Researcher: The target is a bacterial TatD related DNase, with this sequence: MGLDGPRFYKSLDIQKHVFRSVLERCAEAGGKILTVHSVRSVPAVLEMVERYLPQDRGTVVLHWFTGSKSEARRAATLGCYFPVNAEMTRSDRGRALVTELPIDRILTETDGPFTHIDGRPSESADVNTTVAAIADVRKLPVDAVATAVRSNLRFLLGRRP

The starting minibinder is: LKELFEKYRFIFVSFNGKKGAKLKIYFANKKVAEKVRKLFKKEGFSPSVVVEDDDFVVIIEAV

Backbone model:
């Protein structure tokens, strides 16, 4: 043993342990909005959310979601939201993902408090640009997308602790 | 840890499945990040706080 207490745990196992603690504390408190950036770990995140954060105890927002179509559907079934940013609308992969996201789970990253840890709203200058880009990708009227995004955000923020 | 999450409605976490990556929790306020660091240290983890852009980030690993 050449180390100060050897580390036998994989990085993923340590992250799961801490993330479980976060989820359990959110469920215990109720009313939390948990923004998760999941990198190459979407299945693990969704499994833990399903197990440890009941939908009526908190809501998950999947920041910069890069999962598959089936993973997006699973996340939506779990009540997750998908904030879209301008970068997601610029690449072929991002546009394909935005096309697959359920419209009633789409937010804009710049319109919601989930891009600021203390809950302050993002600057609104990019909201119109992002809404227009989503509308173009989805072949929907801009007003319809704007209405949906605002309704989704209002519903998310109106949930009580 | 419970008291912290009861106070803050919004929680930001980066979960990274790459080998060697660590879990990150993001805060806008340095004092809050330091409080969270101390709480995780008491729970037997090896936390640190770094600055990324405008955020104070608690990085968590086991002891």
């Amino acid at each position: 043993m050449g180390l100060d207490g050897p580390r036998f745990y994989k990085s993923l196992d340590i992250q799961k342990h801490v993330f479980r603690s976060v989820l359990e504390r959110c469920a215990e408190a109720g009313g939390k909005i948990l923004t998760v950036h999941s990198v190459r770990s979407v299945p693990a995140v969704l499994e833990m959310v399903e197990r440890y954060l009941p939908q009526d105890r908190g809501t998950v927002v999947l920041h910069w979601f890069t999962g598959s179509k089936s993973e997006a559907r699973r996340a939506a079934t779990l009540g997750c939201y998908f904030p879209v940013n301008a970068e997601m609308t610029r690449s072929d992969r991002g546009r394909a993902l935005v096309t697959e996201l359920p419209i009633d789970r789409i937010l804009t990253e710049t319109d919601g408090p989930f891009t600021h840890i203390d809950g302050r709203p993002s600057e609104s200058a990019d909201v119109n640009t992002t809404v227009a880009a989503i509308a173009d990708v989805r072949k929907l009227p801009v007003d319809a997308v704007a209405t949906a995004v605002r309704s989704n955000l209002r519903f998310l923020l109106g949930r009580r602790p | 840890l419970k008291e912290l999450f009861e106070k803050y409605r919004f929680i930001f976490v980066s979960f990274n499945g790459k080998k060697g990556a660590k879990l990150k929790i993001y805060f806008a306020n340095k004092k809050v990040a330091e409080k969270v660091r101390k709480l995780f240290k008491k729970e037997g983890f090896s936390p640190s706080v770094v600055v990324e852009d405008d955020d104070f980030v608690v990085i968590i690993e086991a002891v």

Modeller: Every structure and effect described here is a computed prediction, with no binding measurements behind it.

Researcher: The first round is p.Phe12Lys. What does it do?

Modeller: Phe12, in the binder's first strand, lies against target Thr35, Phe114 and Thr115. The edit is predicted to be beneficial and enters the working design. Lysine keeps only the Thr35 contact, while binder Phe5 picks up target Cys26. The contacts do not clearly explain the gain, but an aromatic ring seems unnecessary here.

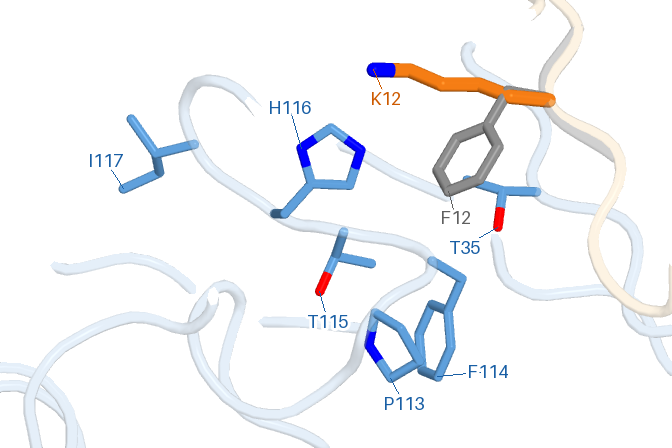
Close-up of p.Phe12Lys near target Thr35, Phe114 and Thr115, with the old side chain gray, the new one orange and target residues blue. The close-ups each come from a single predicted structure, whose polar contacts are dashed; the description keeps to bonds found in a majority of the models.

Researcher: What about p.Leu23Lys/p.Ala62Ser?

Modeller: Leu23, in the second strand, rests on target Gln15, Val18 and Phe19, and Ala62, near the C-terminus, touches target Ile14. The pair is predicted to impair binding severely and is discarded. No reliable complex emerges. Putting a charge against that largely hydrophobic helix face is a plausible cause, though the serine may contribute.

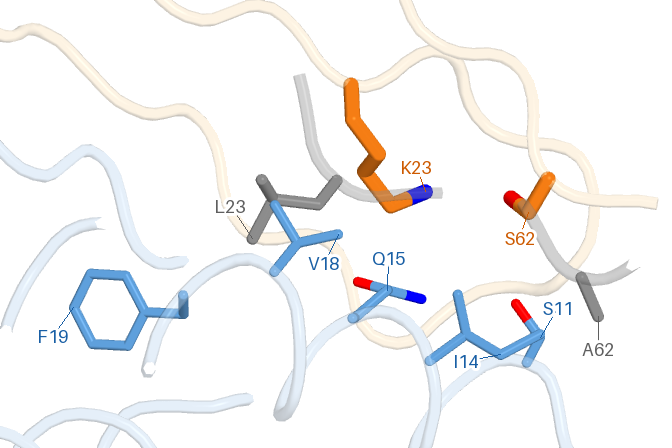
Close-up of p.Leu23Lys/p.Ala62Ser with target Ile14, Gln15, Val18 and Phe19.

Researcher: And p.Leu1Phe/p.Lys7Leu/p.Phe45Tyr?

Modeller: All are in binder loops. Leu1 contacts target Arg25, Lys7 grazes Lys32, and Phe45 covers Ile14, His17 and Val18. The predicted effect is neutral, so the working design stays. Phe1 finds no stable contact, Leu7 remains peripheral, and Tyr45 keeps His17 and Val18 but loses Ile14. These edges of the interface appear fairly tolerant.

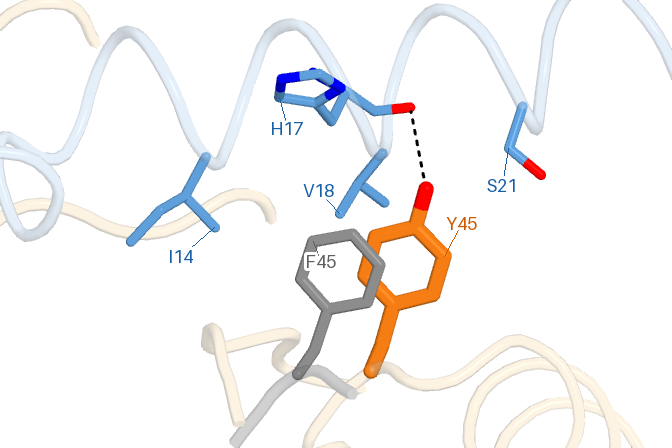
Close-up of p.Phe45Tyr with target Ile14, His17 and Val18.

Researcher: How does p.Glu6Asp/p.Phe15Ile/p.Phe40Asp fare?

Modeller: Glu6, in the first helix, touches target Ala29 and makes a backbone hydrogen bond to Lys32. Phe15, in the first strand, nestles among target Leu12, Gln15, Lys16, Phe19, Ser41 and Val45. Phe40, in the second helix, sits on target Val18. The combination is predicted to be deleterious and is dropped. Ile15 keeps the backbone hydrogen bonds but loses packing against Leu12, Lys16 and Ser41. Asp40 leaves Val18, and Asp6 hardly reaches the target. Reduced hydrophobic packing probably outweighs new contacts by binder Lys12 and Tyr26, although no edit is isolated.

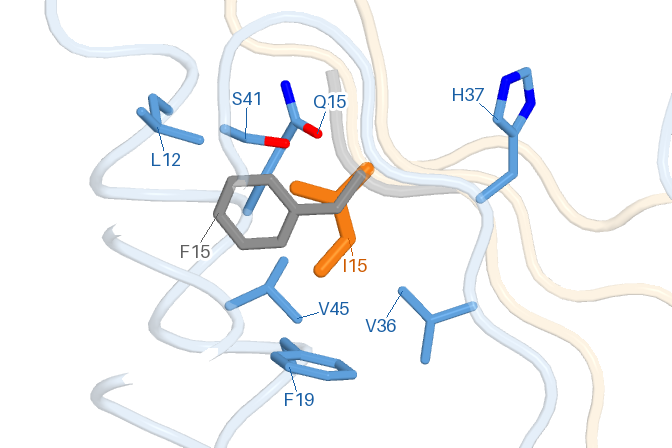
Close-up of p.Phe15Ile with target Leu12, Gln15, Phe19, Ser41 and Val45.

Researcher: What happens with p.Ser14Glu?

Modeller: Ser14, in the first strand, only brushes target Gln15 and His37. The edit is predicted to impair binding, and serine stays. Glutamate does lie against His37 and hydrogen-bond to it, but that may not repay the cost of drawing a charged group out of water.

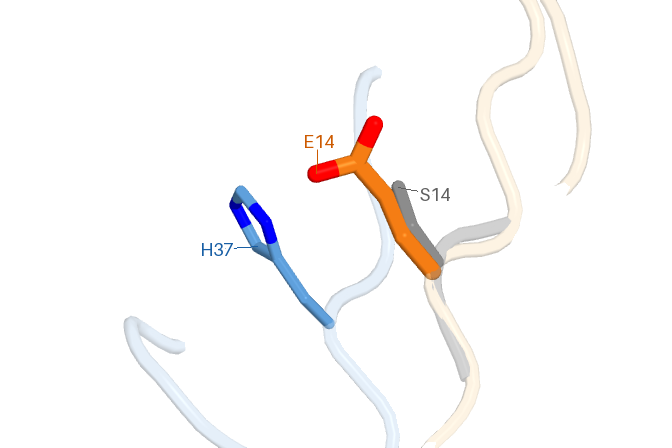
Close-up of p.Ser14Glu with target His37.

Researcher: Next is p.Leu1Tyr/p.Gly17Tyr/p.Ala62Lys.

Modeller: Leu1 touches target Arg25, and Ala62 touches Ile14. Gly17, just past the first strand, pairs its backbone with that of target Val39. This set is predicted to be strongly deleterious and is rejected. It yields no dependable binding arrangement. Tyrosine may not fit where glycine approaches so closely, or lysine may crowd Ile14; the round cannot separate these possibilities.

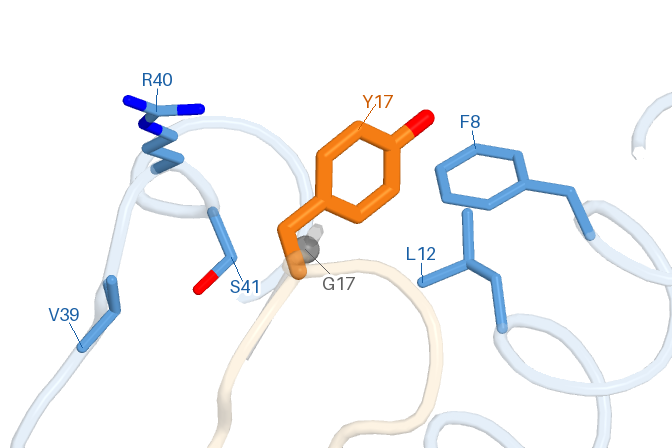
Close-up of p.Gly17Tyr with target Val39, Arg40 and Ser41.

Researcher: What comes of p.Val13Ile/p.Lys18Ser/p.Phe40Tyr?

Modeller: Val13 contacts target Phe19 while its backbone pairs with Thr35 and His37. Lys18, in a loop, lies along target Val39 and Arg40, and Phe40 rests on Val18. Together the edits are predicted to improve binding, and all join the working design. Ile13 keeps its predecessor's contacts and also reaches target Val22 and Leu34. Ser18 makes little contact, and Tyr40 stays on Val18. Fuller packing and removal of a positive charge beside Arg40 could both help.

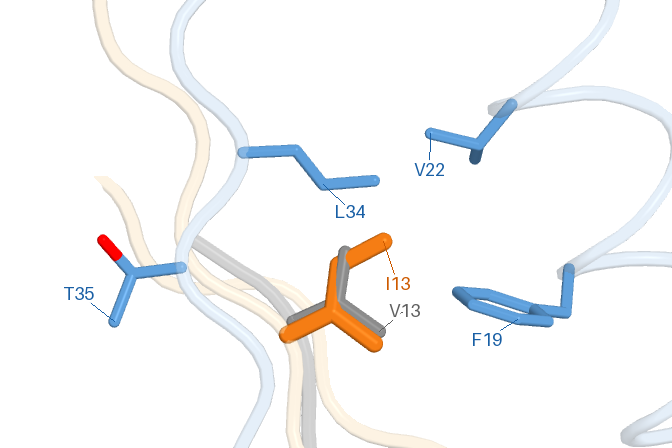
Close-up of p.Val13Ile with target Phe19, Val22, Leu34 and Thr35.

Researcher: And p.Asn16Asp/p.Ala21Gly?

Modeller: Asn16 ends the first strand, touching target Val39 and making a backbone hydrogen bond to Gln15. Ala21, in the following loop, makes backbone hydrogen bonds to target Ser11 and Gln15. A beneficial effect is predicted, so both are carried forward. The contacts are unchanged and offer no explanation. Aspartate and glycine often suit turns, so they might help the loop adopt its bound shape.

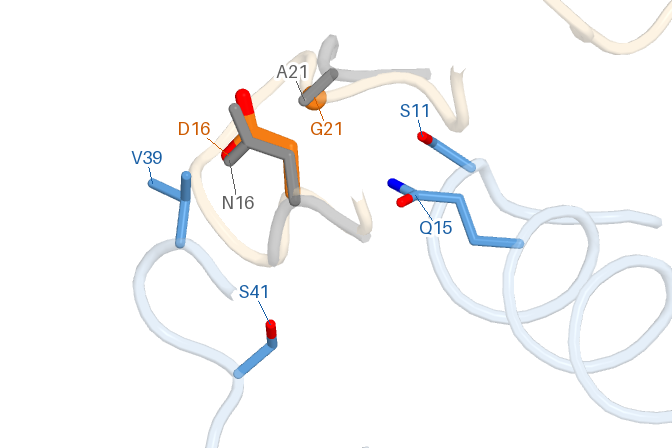
Close-up of p.Asn16Asp/p.Ala21Gly with target Ser11, Gln15 and Val39.

Researcher: What about p.Glu6Lys/p.Val36Phe/p.Phe45Leu?

Modeller: Glu6 has its backbone bond to target Lys32. Val36, in the second helix, has no consistent target contact, and Phe45 spans target Ile14, His17 and Val18. The set is predicted to improve binding and becomes the working design. Lys6 keeps the backbone bond, Phe36 reaches target Val18 and Val22, and Leu45 retains only Ile14. Elsewhere, binder Lys12 gains target Ile117, Ile13 loses Val22 and Leu34, and Gly20 replaces Asp16 in bonding to Gln15. The new ring may cover the target helix better, but the credit belongs to the set.

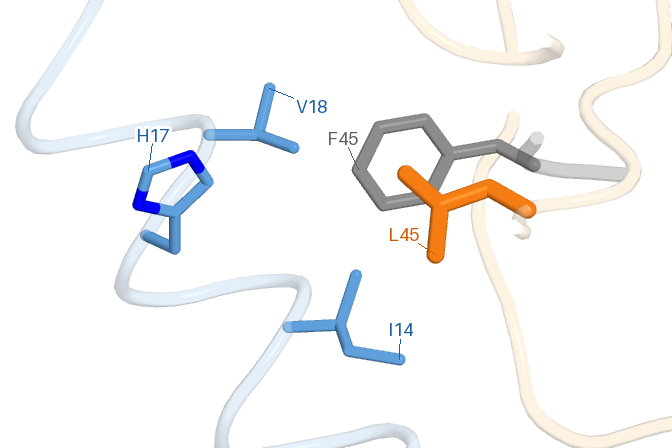
Close-up of p.Phe45Leu with target Ile14, His17 and Val18.

Researcher: Does p.Tyr8Leu make a difference?

Modeller: Tyr8, in the loop before the first strand, makes a backbone hydrogen bond to target Lys32. The edit is predicted to be neutral and is not adopted. Leucine preserves the bond, as expected when the main chain provides it. Other contacts shift without net effect: binder Phe36 leaves target Val18 and Val22, while Ile13 regains Val22.

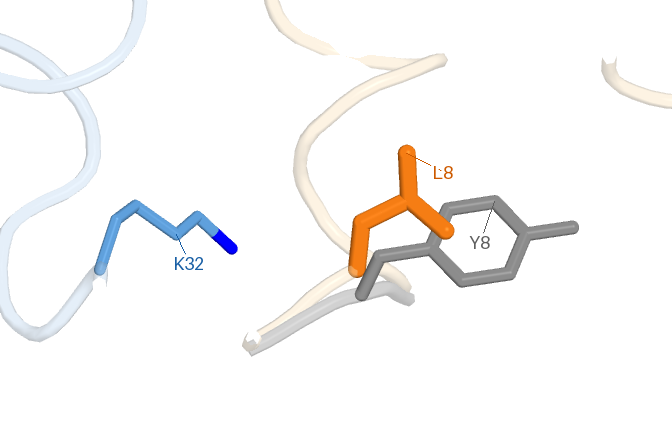
Close-up of p.Tyr8Leu with target Lys32.

Researcher: And p.Asp16Pro?

Modeller: Asp16 sits against target Val39. Proline is predicted to be deleterious here, so aspartate remains. Pro16 gains a backbone hydrogen bond to target Ser41, but its neighbours Phe15 and Gly17 both lose their backbone pairing with Val39, and Phe15 slips off target Leu12. The rigid ring probably distorts the end of the paired strand.

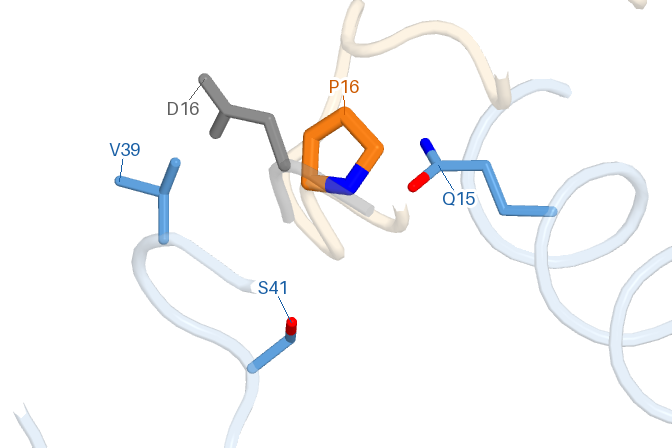
Close-up of p.Asp16Pro with target Gln15, Val39 and Ser41.

Researcher: How about p.Val63Phe?

Modeller: Val63, the binder's C-terminal residue, makes a backbone hydrogen bond to target Arg7. Predicted binding is essentially unchanged, and valine stays. Phenylalanine settles on no part of the target, and the Arg7 bond disappears, suggesting that this terminal contact contributes little.

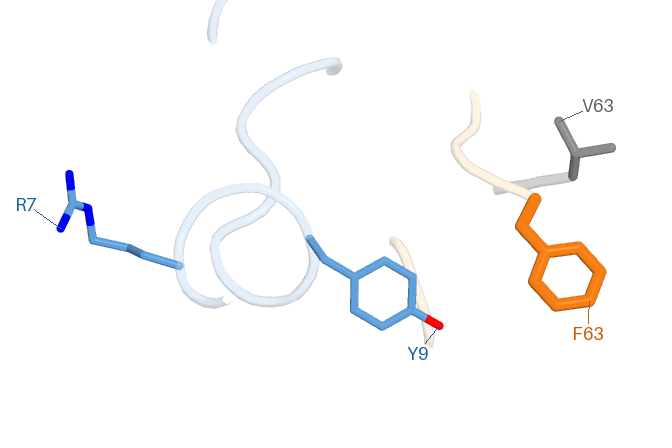
Close-up of p.Val63Phe with target Arg7 and Tyr9.

Researcher: What does p.Ser14Glu/p.Lys42Ala/p.Val63Asn do?

Modeller: Ser14 now hydrogen-bonds to target Asp118. Lys42, in the second helix, has no regular target contact, and Val63 bonds to Arg7. The combination is predicted to be neutral and is left out. Glu14 swaps Asp118 for target His37, while neither Ala42 nor Asn63 engages the target. Glutamate alone was unfavorable earlier, so the changed background or the accompanying edits may offset its cost. In neither round does the His37 bond bring a net gain.

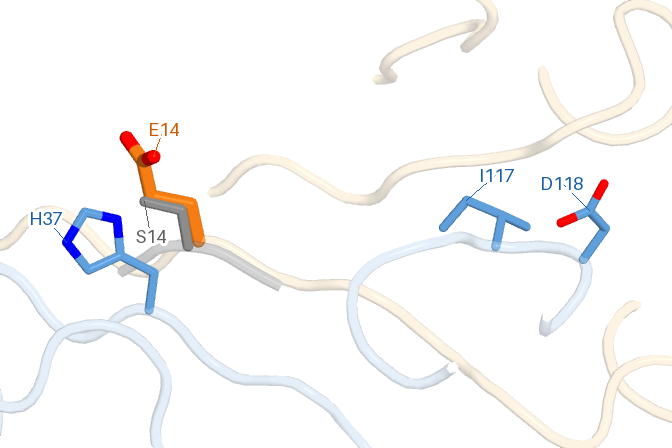
Close-up of p.Ser14Glu with target His37, Ile117 and Asp118.

Researcher: Then p.Tyr26Ile?

Modeller: Tyr26, in the second strand, lies on target Ile117 and hydrogen-bonds to the backbone of Asp118. The edit is predicted to impair binding, so tyrosine is retained. Isoleucine scarcely reaches Ile117 and has no hydroxyl for the bond. Binder Phe36 also loses its target contacts. This target loop seems to favor tyrosine's reach and polar tip.

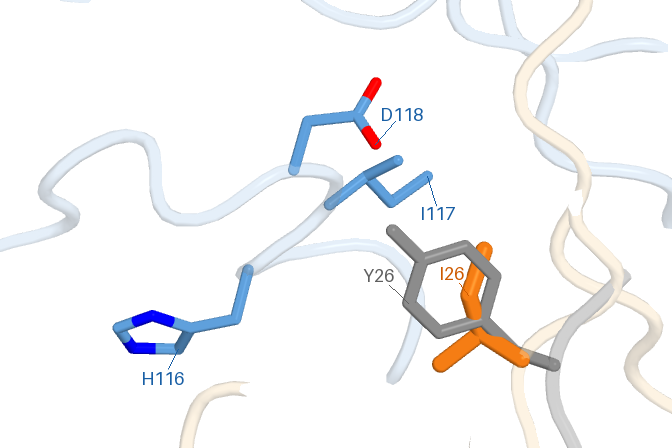
Close-up of p.Tyr26Ile with target His116, Ile117 and Asp118.

Researcher: And p.Tyr40Phe/p.Glu61Ser/p.Val63Asn?

Modeller: Tyr40 rests on target Val18, Glu61 in the fourth strand skims Ser11 and Gln15, and Val63 bonds to Arg7. The prediction is that this set is deleterious, and it is set aside. Phe40 still touches Val18, while Ser61 and Asn63 merely graze target Ile14 and Arg7, respectively. Elsewhere, binder Lys12 loses Ile117 and Phe36 loses Val22. Asn63 also appeared in a neutral set, which may point to the other edits, but the contacts single out no cause.

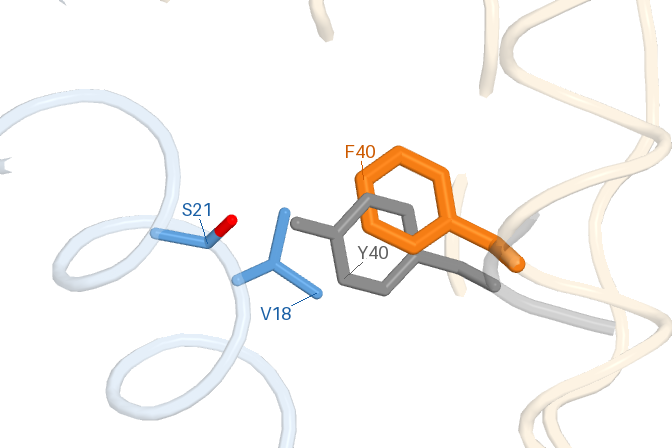
Close-up of p.Tyr40Phe with target Val18 and Ser21.

Researcher: What about p.Lys12Met/p.Ile13Arg/p.Asp55Pro?

Modeller: Lys12 hydrogen-bonds to the backbone of target Thr115 and touches Ile117. Ile13 contacts target Phe19 and pairs with Thr35 and His37. Asp55, in the fourth strand, lightly touches target His116. These edits are predicted to impair binding drastically and are discarded. No credible complex is obtained. Arginine facing Phe19 would probably bury a charge, though proline could also disrupt the binder's sheet, and methionine lacks lysine's hydrogen-bonding tip.

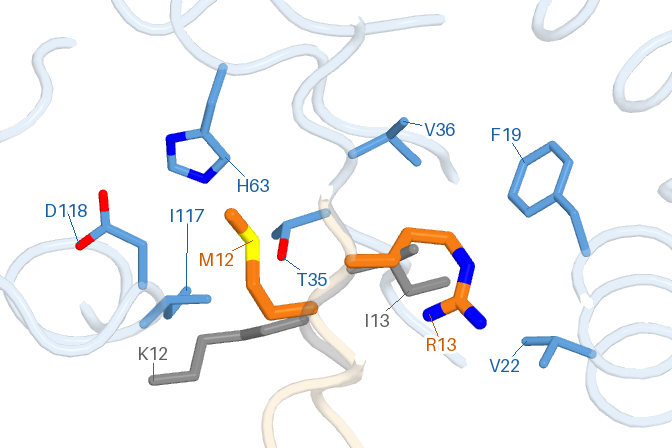
Close-up of p.Lys12Met/p.Ile13Arg with target Phe19, Val22, Thr35 and Ile117.

Researcher: Which design is best overall?

Modeller: The working design from round nine, which is predicted to bind far better than the start. It carries p.Glu6Lys/p.Phe12Lys/p.Val13Ile/p.Asn16Asp/p.Lys18Ser/p.Ala21Gly/p.Val36Phe/p.Phe40Tyr/p.Phe45Leu, and its sequence is: LKELFKKYRFIKISFDGSKGGKLKIYFANKKVAEKFRKLYKKEGLSPSVVVEDDDFVVIIEAV

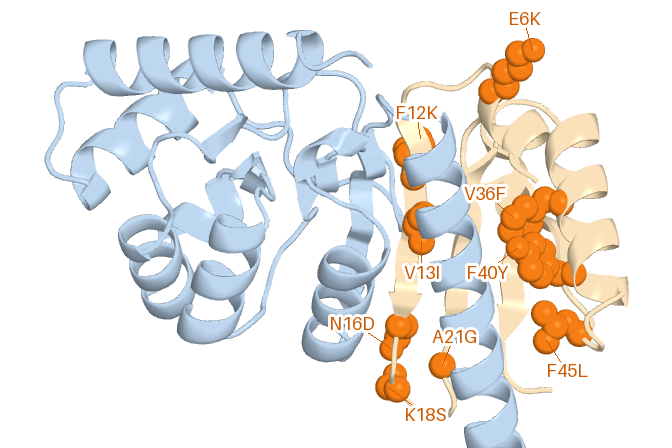
The whole final complex, with the target pale blue, the binder pale orange and side chains that differ from the start as orange spheres.

Researcher: So what does this target want from a binder?

Modeller: The predictions favor a strand that pairs with the target's own, with binder residues 9, 11, 13, 15 and 17 bonding backbone to backbone along target Ile33 to Val39. They favor hydrophobic side chains facing the adjacent target helix: isoleucine at 13 and phenylalanine at 15 against Phe19, leucine at 23 and aromatics at 36 and 40 around Val18, and leucine at 45 on Ile14. Much of that evidence comes from combined edits.

Toward the target's Thr115 to Asp118 loop, they favor hydrogen-bonding side chains in binder Lys12, Ser14 and Tyr26, with Lys12 and Tyr26 each supported by a single edit. The best design also keeps binder positions 17, 18, 21 and 62 small, whereas positions 8 and 63 appear tolerant. The predictions argue against proline at 16 and, less directly, against charges at 13, 23 or 40 and bulk at 17 or 62. An added hydrogen bond, as with Glu14, does not by itself improve predicted binding.